Reading a minibinder interface on a 3-hydroxyacyl-[acyl-carrier-protein] dehydratase

The surface covered by the binder was mostly loop, bordered by a little helix and strand, and it offered aromatic rings, prolines, exposed backbone and positive charge. It belonged to a 3-hydroxyacyl-[acyl-carrier-protein] dehydratase from the FCB group of bacteria, possibly one domain of a larger protein. The binder was a miniprotein of 85 residues. All structures and effects on binding described here came from computation, not experiment.

Target sequence: MSLLESLKKSEKAGVVYDADVVHELLPQKFPFAFVDEVLSLELGDGKEVQPSLVGLYHVTGEEKFFQGHFPGNPVMPGVLQVESMAQAATLLTMIAREAEVVGKRPAFMGIENCRFRNPVLPGMDLRLEVKLISVRHGIFKYAGKAFSGDKLMCEADFVAAMV

Starting binder sequence: GKIKATFDFDGGKKSYDPQKDLSKEELEEIAKKVKEFMEKGDEESAKKAYKLARDLLKKKYPDIEEETLNWVTVNLIMIMAYNMQ

This is the structural model for those sequences.
């Protein structure tokens, strides 16, 4: 039975997988899990439709990274926004490309075209839109964007190998 | 993985790329303080890294708004720390 077939679907409208399913699946565990739900999943068709996943991370303000050492108003560090998108990309690949990655972990080799556009603050929901752009010789390339509402907070391109 | 990032808001009207805009020497100065912060993990070393980075960024971007400067400073430090791992 494939992972896709075995994963419990959410009963909530607009949600494919609830947080308990997502957190069990993620290699990263509390307090380093930065995806809560999967809102949509596109497996792709091997042609024009790329595999993609939309995840959601709830930025509650309770996270340990808000207990930072730096002066100023609390913000979610940009590197953790990138990590959130990377976790979403890992989920996408584990589900959409299970046969290629079973028993493996992503090794992110590069993060490019990274832009931070708006501060992510406590109380925001971070919508993570990731696409698998290509797979060549075990190298996976992704494009990721993170939104709060209609506002783009962060975007980056990722390159990973599964090891 | 290494992160090279741009801070880009107001549709590109305000864009900062400190990893490109700061000199190699300035980045090395910040890196020394970031490394000390990573080793000690205390508030004092964090404040030293923050003050140095902020002062160099303010010098580079003299018209930057204070809130934006604070935000860019924290994220530059966190990016550099991530890249050292």
């Amino acid at each position: 039975m494939s992972l896709l077939e075995s994963l419990k679907k959410s009963e909530k409208a607009g949600v494919v997988y609830d947080a308990d399913v997502v957190h069990e699946l993620l290699p990263q565990k509390f307090p380093f899990a930065f995806v809560d739900e999967v809102l949509s999943l596109e497996l792709g068709d091997g042609k024009e439709v790329q595999p993609s996943l939309v995840g959601l991370y709830h930025v509650t303000g309770e996270e340990k990274f808000f207990q930072g050492h730096f002066p100023g108003n609390p913000v979610m560090p940009g590197v953790l926004q990138v990590e959130s998108m990377a976790q979403a990309a890992t989920l996408l690949t584990m589900i959409a490309r299970e046969a290629e990655v079973v028993g493996k972990r992503p090794a992110f080799m590069g993060i490019e075209n990274c832009r931070f556009r708006n501060p992510v603050l406590p109380g925001m929901d971070l919508r993570l839109e990731v696409k698998l752009i290509s797979v060549r010789h075990g190298i996976f390339k992704y494009a990721g964007k993170a939104f709060s509402g209609d506002k783009l907070m962060c975007e980056a391109d990722f390159v990973a190998a599964m090891v | 993985g290494k992160i090279k990032a741009t801070f880009d808001f107001d549709g590109g009207k305000k864009s900062y790329d400190p990893q490109k805009d700061l000199s190699k020497e300035e980045l090395e100065e910040i890196a020394k303080k970031v490394k000390e912060f990573m080793e000690k993990g205390d508030e004092e070393s964090a404040k030293k890294a923050y003050k140095l980075a902020r002062d160099l960024l303010k010098k580079k971007y003299p018209d930057i708004e204070e809130e934006t400067l604070n935000w860019v400073t924290v994220n530059l430090i966190m990016i550099m720390a991530y890249n050292m791992q």

The binder's N-terminal segment ran along target residues Phe108 to Arg117, making backbone hydrogen bonds. Its three helices gathered around the target loop bearing His69, Phe70 and Pro71, and helix 3 also crossed the target from Val75 to Val79. Each step introduced one or more mutations into the template, meaning the best design so far, and was judged against it.

Step 1. The mutation p.Asn70Lys lengthened a side chain in binder helix 3 and gave it a positive charge. The original asparagine had no steady contact with the target. The variant's predicted engagement with the target remained about the same, and the template was kept. The lysine found no lasting partner either, which probably explained why the exchange mattered so little.

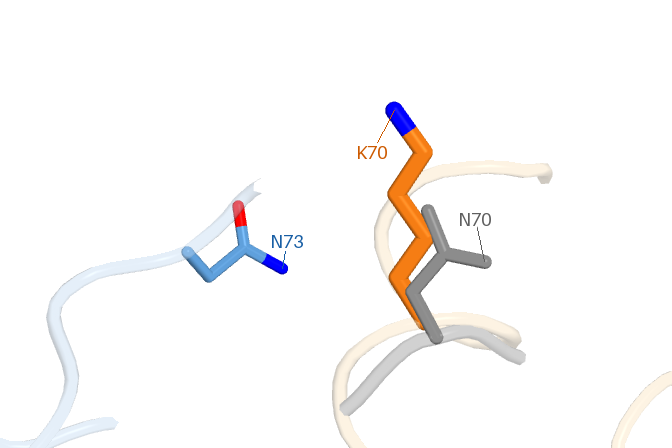
The p.Asn70Lys site near target Asn73, with the old side chain in gray, the new one in orange and target residues in blue. Throughout, dashed lines are the polar contacts of just the one model drawn; the text follows the consensus of the predictions, so the two can differ.

Step 2. Three mutations came together in p.Tyr50Glu/p.Glu67Leu/p.Ile79Leu. Binder Tyr50, in helix 2, had rested against target Phe70 and Pro71. In binder helix 3, Ile79 had touched target Val79, while Glu67 had no steady partner. Under these mutations, predicted binding was worse, and the template stayed. The variant could not be placed reliably on the target. Replacing an aromatic ring with a carboxylate beside two nonpolar rings was a plausible cause, although its effect could not be separated from those of the leucines.

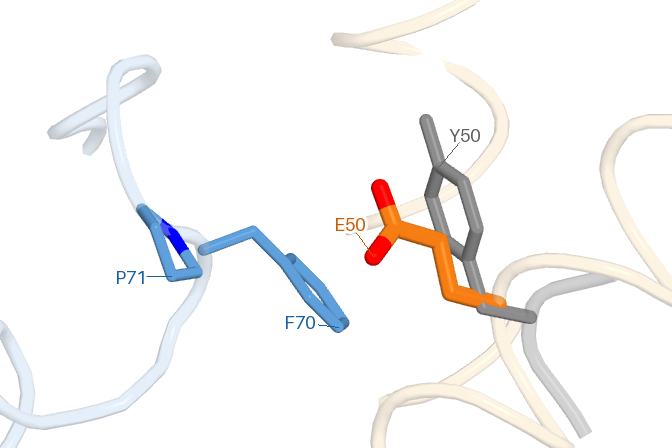
The p.Tyr50Glu site with target Phe70 and Pro71.

Step 3. In the binder's N-terminal loop, p.Lys4Val replaced a long, charged side chain with a short, branched one. The lysine had only grazed target Ile111 and Cys114. Set against the template, the variant was predicted to bind far less well and was discarded. No dependable arrangement of the complex emerged. The lysine's faint contacts did not explain so large a loss.

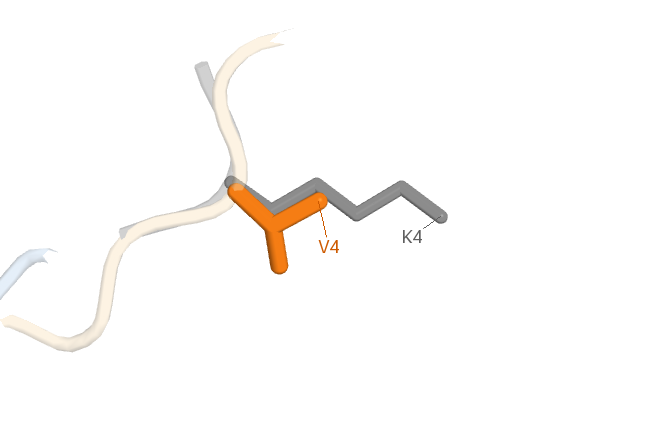
The p.Lys4Val site, with no target residue close enough to be drawn.

Step 4. The mutation p.Ala46Val enlarged a small residue in binder helix 2, whose methyl group had nestled against target His69 and Phe70. The variant's modelled engagement with the target faded, so the alanine was retained. The binding geometry became uncertain. There may have been too little room for a branched side chain beneath the target loop, and valine also suits a helix less well than alanine does.

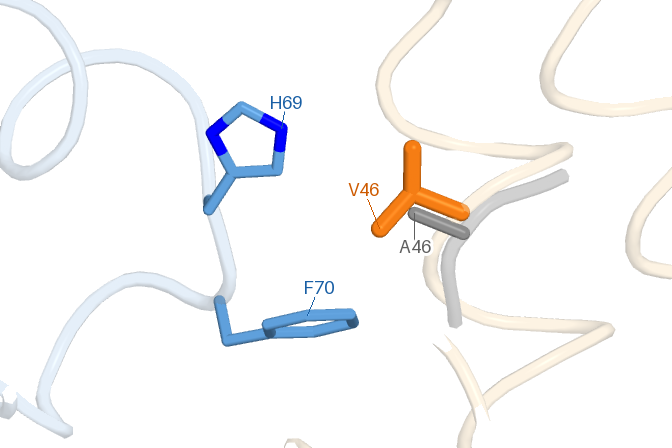
The p.Ala46Val site with target His69 and Phe70.

Step 5. In binder helix 3, p.Met78Lys altered a residue that had lain against target Pro77. Under this mutation, computed binding was worse, and the template was unchanged. The model did not settle on a trustworthy pose. Both side chains are long and flexible, but lysine ends in a charge, which was probably costly to bury among the target's nearby prolines and phenylalanines.

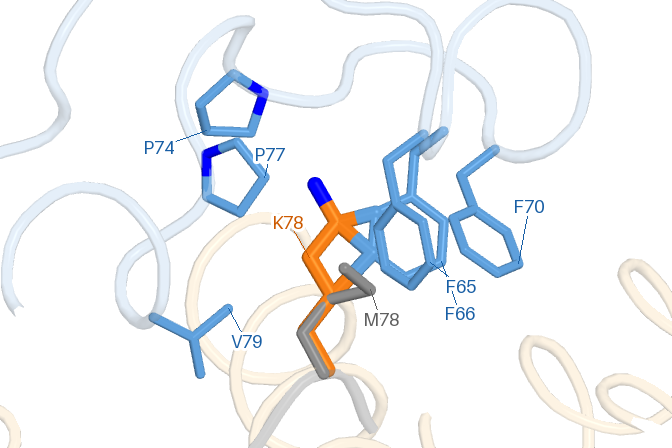
The p.Met78Lys site with target Phe65, Phe66, Phe70, Pro74, Pro77 and Val79.

Step 6. The mutation p.Ile77Arg changed the neighbouring position in binder helix 3, where isoleucine had pressed on target Phe70. Compared with the template, the variant's predicted binding was far inferior, and it was dropped. Its position on the target could not be established. A long, charged arginine presumably fitted poorly in the nonpolar cluster around that ring.

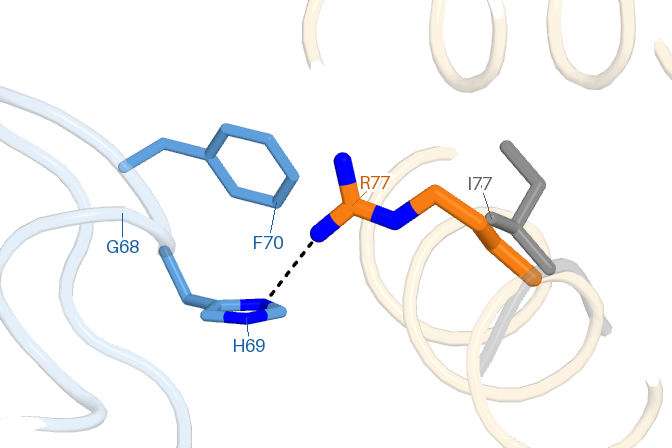
The p.Ile77Arg site with target Gly68, His69 and Phe70.

Step 7. In the N-terminal segment, p.Thr6Ile changed a binder residue whose backbone had been hydrogen-bonded to target Cys114 and Phe116. The variant's predicted engagement with the target intensified, and it became the template. Ile6 preserved those bonds and added packing against target Arg115, while binder Glu67 gained a hydrogen bond to target Asn73. Isoleucine shares threonine's beta branching, which favors an extended backbone, and its larger hydrocarbon surface probably suited the aliphatic stem of the arginine.

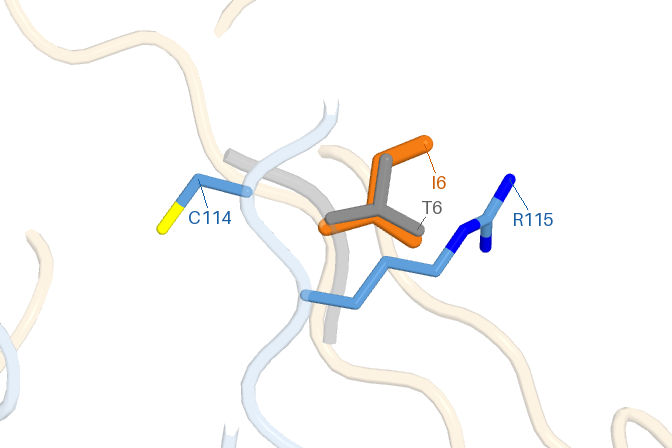
The p.Thr6Ile site with target Cys114 and Arg115.

Step 8. Next came p.Lys2Met/p.Asp8Val/p.Ile77Phe. Binder Lys2 had brushed target Ile111, and binder Ile77 had leaned on target Phe70. Asp8, in the binder's first strand, had formed salt bridges with target Arg115 and Arg117 and a backbone hydrogen bond with Phe116. Under these mutations, predicted binding was worse, and none was carried forward. Met2 remained peripheral, and Val8 kept the backbone bond but offered the arginines only packing. Phe77 still met target Phe70, but binder Phe37 and Ala46 lost hold of that ring. Target Arg117 exchanged its contact with binder Phe9 for one with binder Trp71. The missing salt bridges, crowding by the larger Phe77, or both could have been responsible.

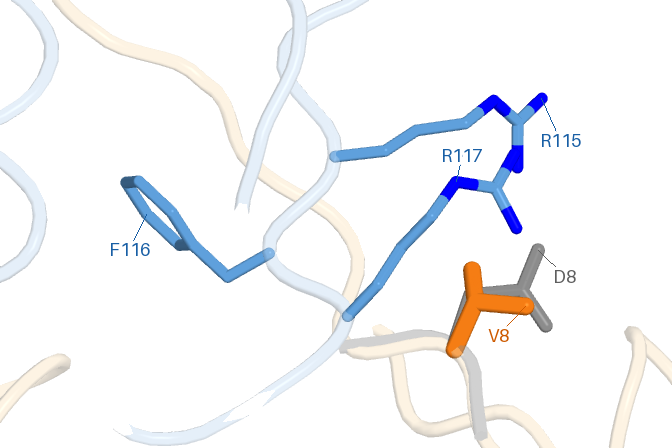
The p.Asp8Val site with target Arg115, Phe116 and Arg117.

Step 9. The combination p.Phe9Tyr/p.Tyr50Leu/p.Glu67Asp involved the binder's first strand and two helices. Phe9 had packed against target Arg117, Tyr50 against target Phe70 and Pro71, and Glu67 had hydrogen-bonded to target Asn73. Judged against the template, the variant was predicted to bind far more weakly and was set aside. Tyr9 shifted to target Pro119, Leu50 reached Phe70 but not Pro71, and the shorter Asp67 merely skimmed Asn73. Binder Ala46 left target His69 and Phe70, and binder Trp71 gained target Arg117 but lost Val75. A loosened grip on the target's Phe70 loop seemed likely, though no single mutation could be blamed.

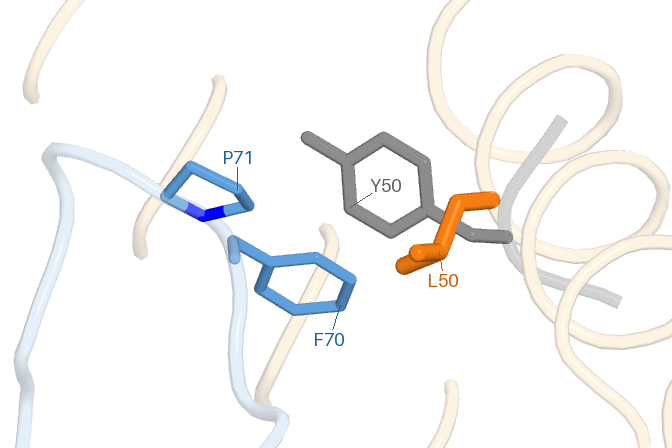
The p.Tyr50Leu site with target Phe70 and Pro71.

Step 10. In p.Lys4Arg/p.Asn70Lys/p.Val72Ile, all three sites lay at or beyond the edge of the interface. Binder Lys4 had scarcely reached target Cys114, and binder Asn70 and Val72, in helix 3, had no steady contacts. The variant's modelled engagement with the target strengthened, and all three mutations entered the template. The new side chains touched the target no more than the old ones had. Elsewhere, binder Trp71 gained packing on target Arg117, and binder Glu67 lost its bond to target Asn73. These contacts did not clearly explain the gain. Since p.Asn70Lys alone had made little difference in step 1, the other mutations or the combination may have acted indirectly.

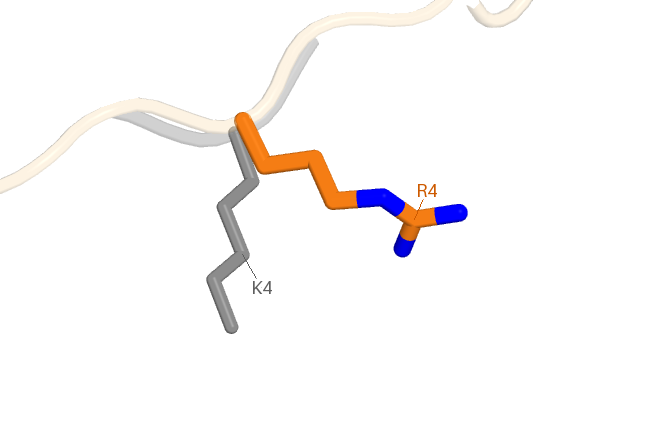
The p.Lys4Arg site, with no target residue near enough to be shown.

Step 11. The mutations p.Ile3Arg/p.Trp71Ile/p.Val74Ser replaced three hydrophobic binder residues. Ile3, in the N-terminal loop, had sat against target Val79, Ile111 and Cys114. In helix 3, Trp71 had spanned target Val75 and Phe116 through Pro119, and Val74 had touched target Phe70. Under these mutations, computed binding was far worse, and the template stood. No credible docked structure resulted. The variant brought charge to a nonpolar patch, removed a broad ring and put a small polar group beside a phenylalanine, and any of these could have contributed.

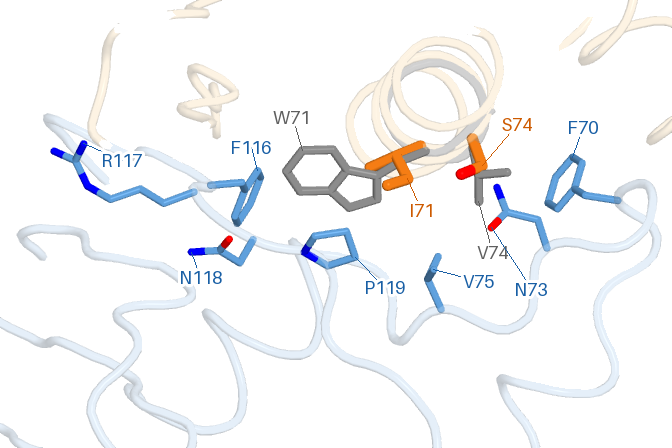
The p.Trp71Ile and p.Val74Ser sites, with the variant laid onto the earlier design's pose, beside target Phe70, Asn73, Val75 and Phe116 through Pro119.

Step 12. In the binder's first strand, p.Phe9Leu exchanged an aromatic side chain for a smaller aliphatic one. In this template, the phenylalanine had made only glancing contact with target Phe116 and Arg117. Set against the template, the variant was predicted to be the superior binder and took its place. Leu9 itself hardly touched target Arg117, but neighbouring binder Asp8 now packed against both Arg115 and Arg117 of the target. Less bulk at position 9 may have let the aspartate settle closer to its charged partners.

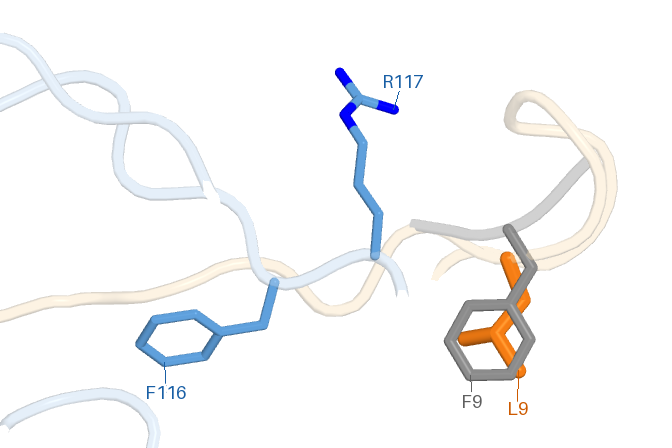
The p.Phe9Leu site with target Phe116 and Arg117.

Step 13. The mutation p.Trp71Leu stood alone, at the helix 3 position where the binder's indole ring had covered target Val75, Phe116, Arg117, Asn118 and Pro119. The variant's predicted engagement with the target weakened, and the tryptophan was kept. Leu71 reached only Val75 and Pro119 of that patch. Binder Leu9 gained packing on target Arg117 and binder Tyr82 on target Ile111, while binder Asp8 lost its packing on target Arg115. Leucine was evidently too small to replace the flat ring, and the new contacts did not appear to compensate.

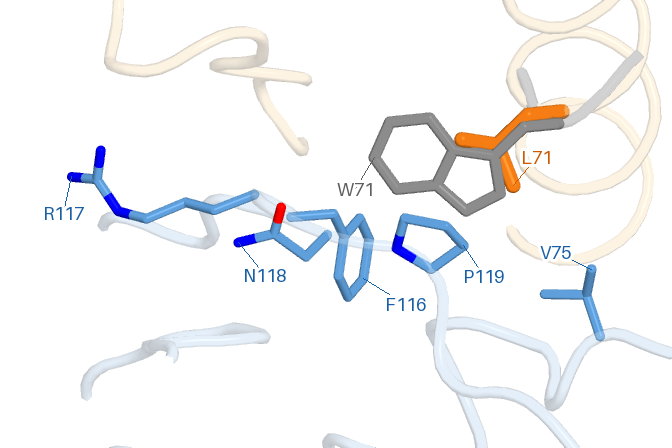
The p.Trp71Leu site with target Val75 and Phe116 through Pro119.

Step 14. In the binder's first strand, p.Phe7Gln replaced a ring that had rested on target Phe116. Under this mutation, predicted binding was far worse, and the template was retained. The complex could no longer be modelled with confidence. A polar amide was probably a poor substitute for aromatic packing, which may also have steadied the backbone hydrogen bonds on either side.

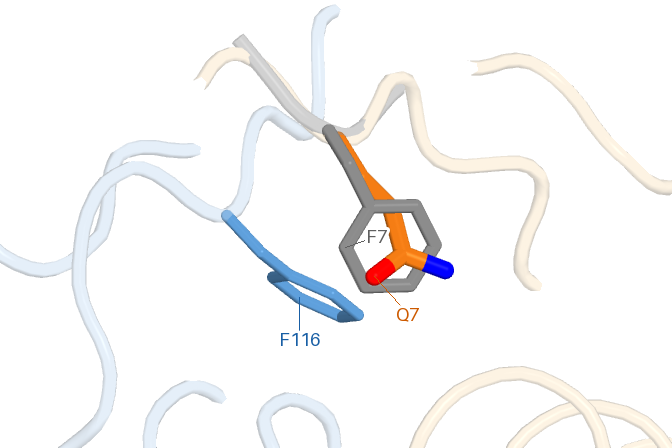
The p.Phe7Gln site with target Phe116.

Step 15. The mutation p.Val74Arg placed a long, charged side chain in binder helix 3, where valine had abutted target Phe70. Compared with the template, the variant's computed binding was inferior, and it was not adopted. Arg74 packed against target His69, Phe70 and Asn73 and hydrogen-bonded to the Asn73 backbone, and binder Met78 gained target His69. However, binder Phe37 lost target Phe70, binder Ala46 lost target His69, and binder Tyr50 lost target Pro71. The arginine seemed to have made its own contacts at the expense of the surrounding fit.

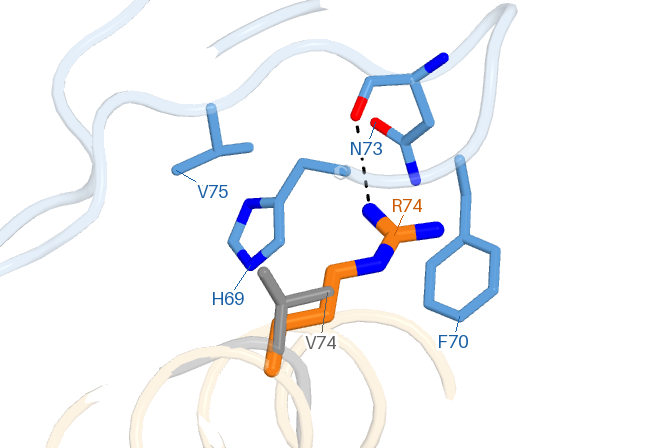
The p.Val74Arg site with target His69, Phe70, Asn73 and Val75.

The best design was the template established in step 12, carrying p.Lys4Arg/p.Thr6Ile/p.Phe9Leu/p.Asn70Lys/p.Val72Ile. It was predicted to bind far better than the starting design, and its interface was modelled with confidence.

Final binder sequence: GKIRAIFDLDGGKKSYDPQKDLSKEELEEIAKKVKEFMEKGDEESAKKAYKLARDLLKKKYPDIEEETLKWITVNLIMIMAYNMQ

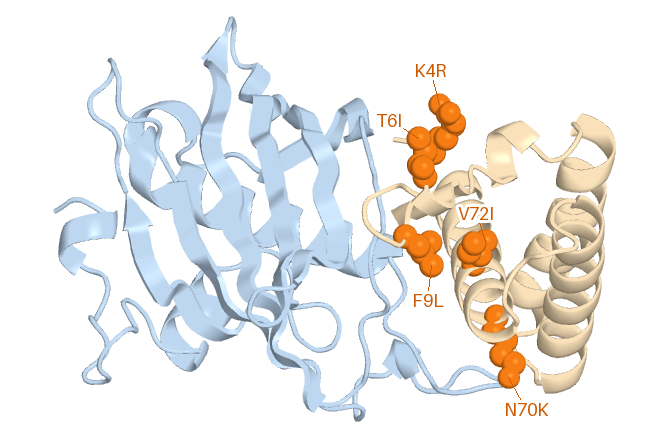
The whole final complex, with the target in pale blue, the binder in pale orange and the side chains that differ from the start as orange spheres.

Along target Cys114 to Arg117, the predictions favored an extended binder segment with backbone hydrogen bonds, isoleucine at position 6 against target Arg115, and phenylalanine at 7 against target Phe116. Leucine was preferred to phenylalanine at binder position 9, and the broad ring of binder Trp71 to leucine. The best design also kept binder Asp8 between the target's arginines and binder Ile3 on a nonpolar patch, although neither was tested alone.

Around target His69, Phe70 and Pro71, the predictions favored a snug, largely nonpolar cradle: a small alanine at binder position 46, compact Val74 and Ile77, and Met78 against the nearby target Pro77. Binder Phe37 and Tyr50 completed it, with the tyrosine supported only by combined mutations. The changes to avoid were positive charge at binder positions 74, 77 and 78, extra bulk at 46, and loss of the rings at 7 and 71. Valine at binder position 4, where the best design carried arginine, was also strongly disfavored, for reasons the contacts did not reveal.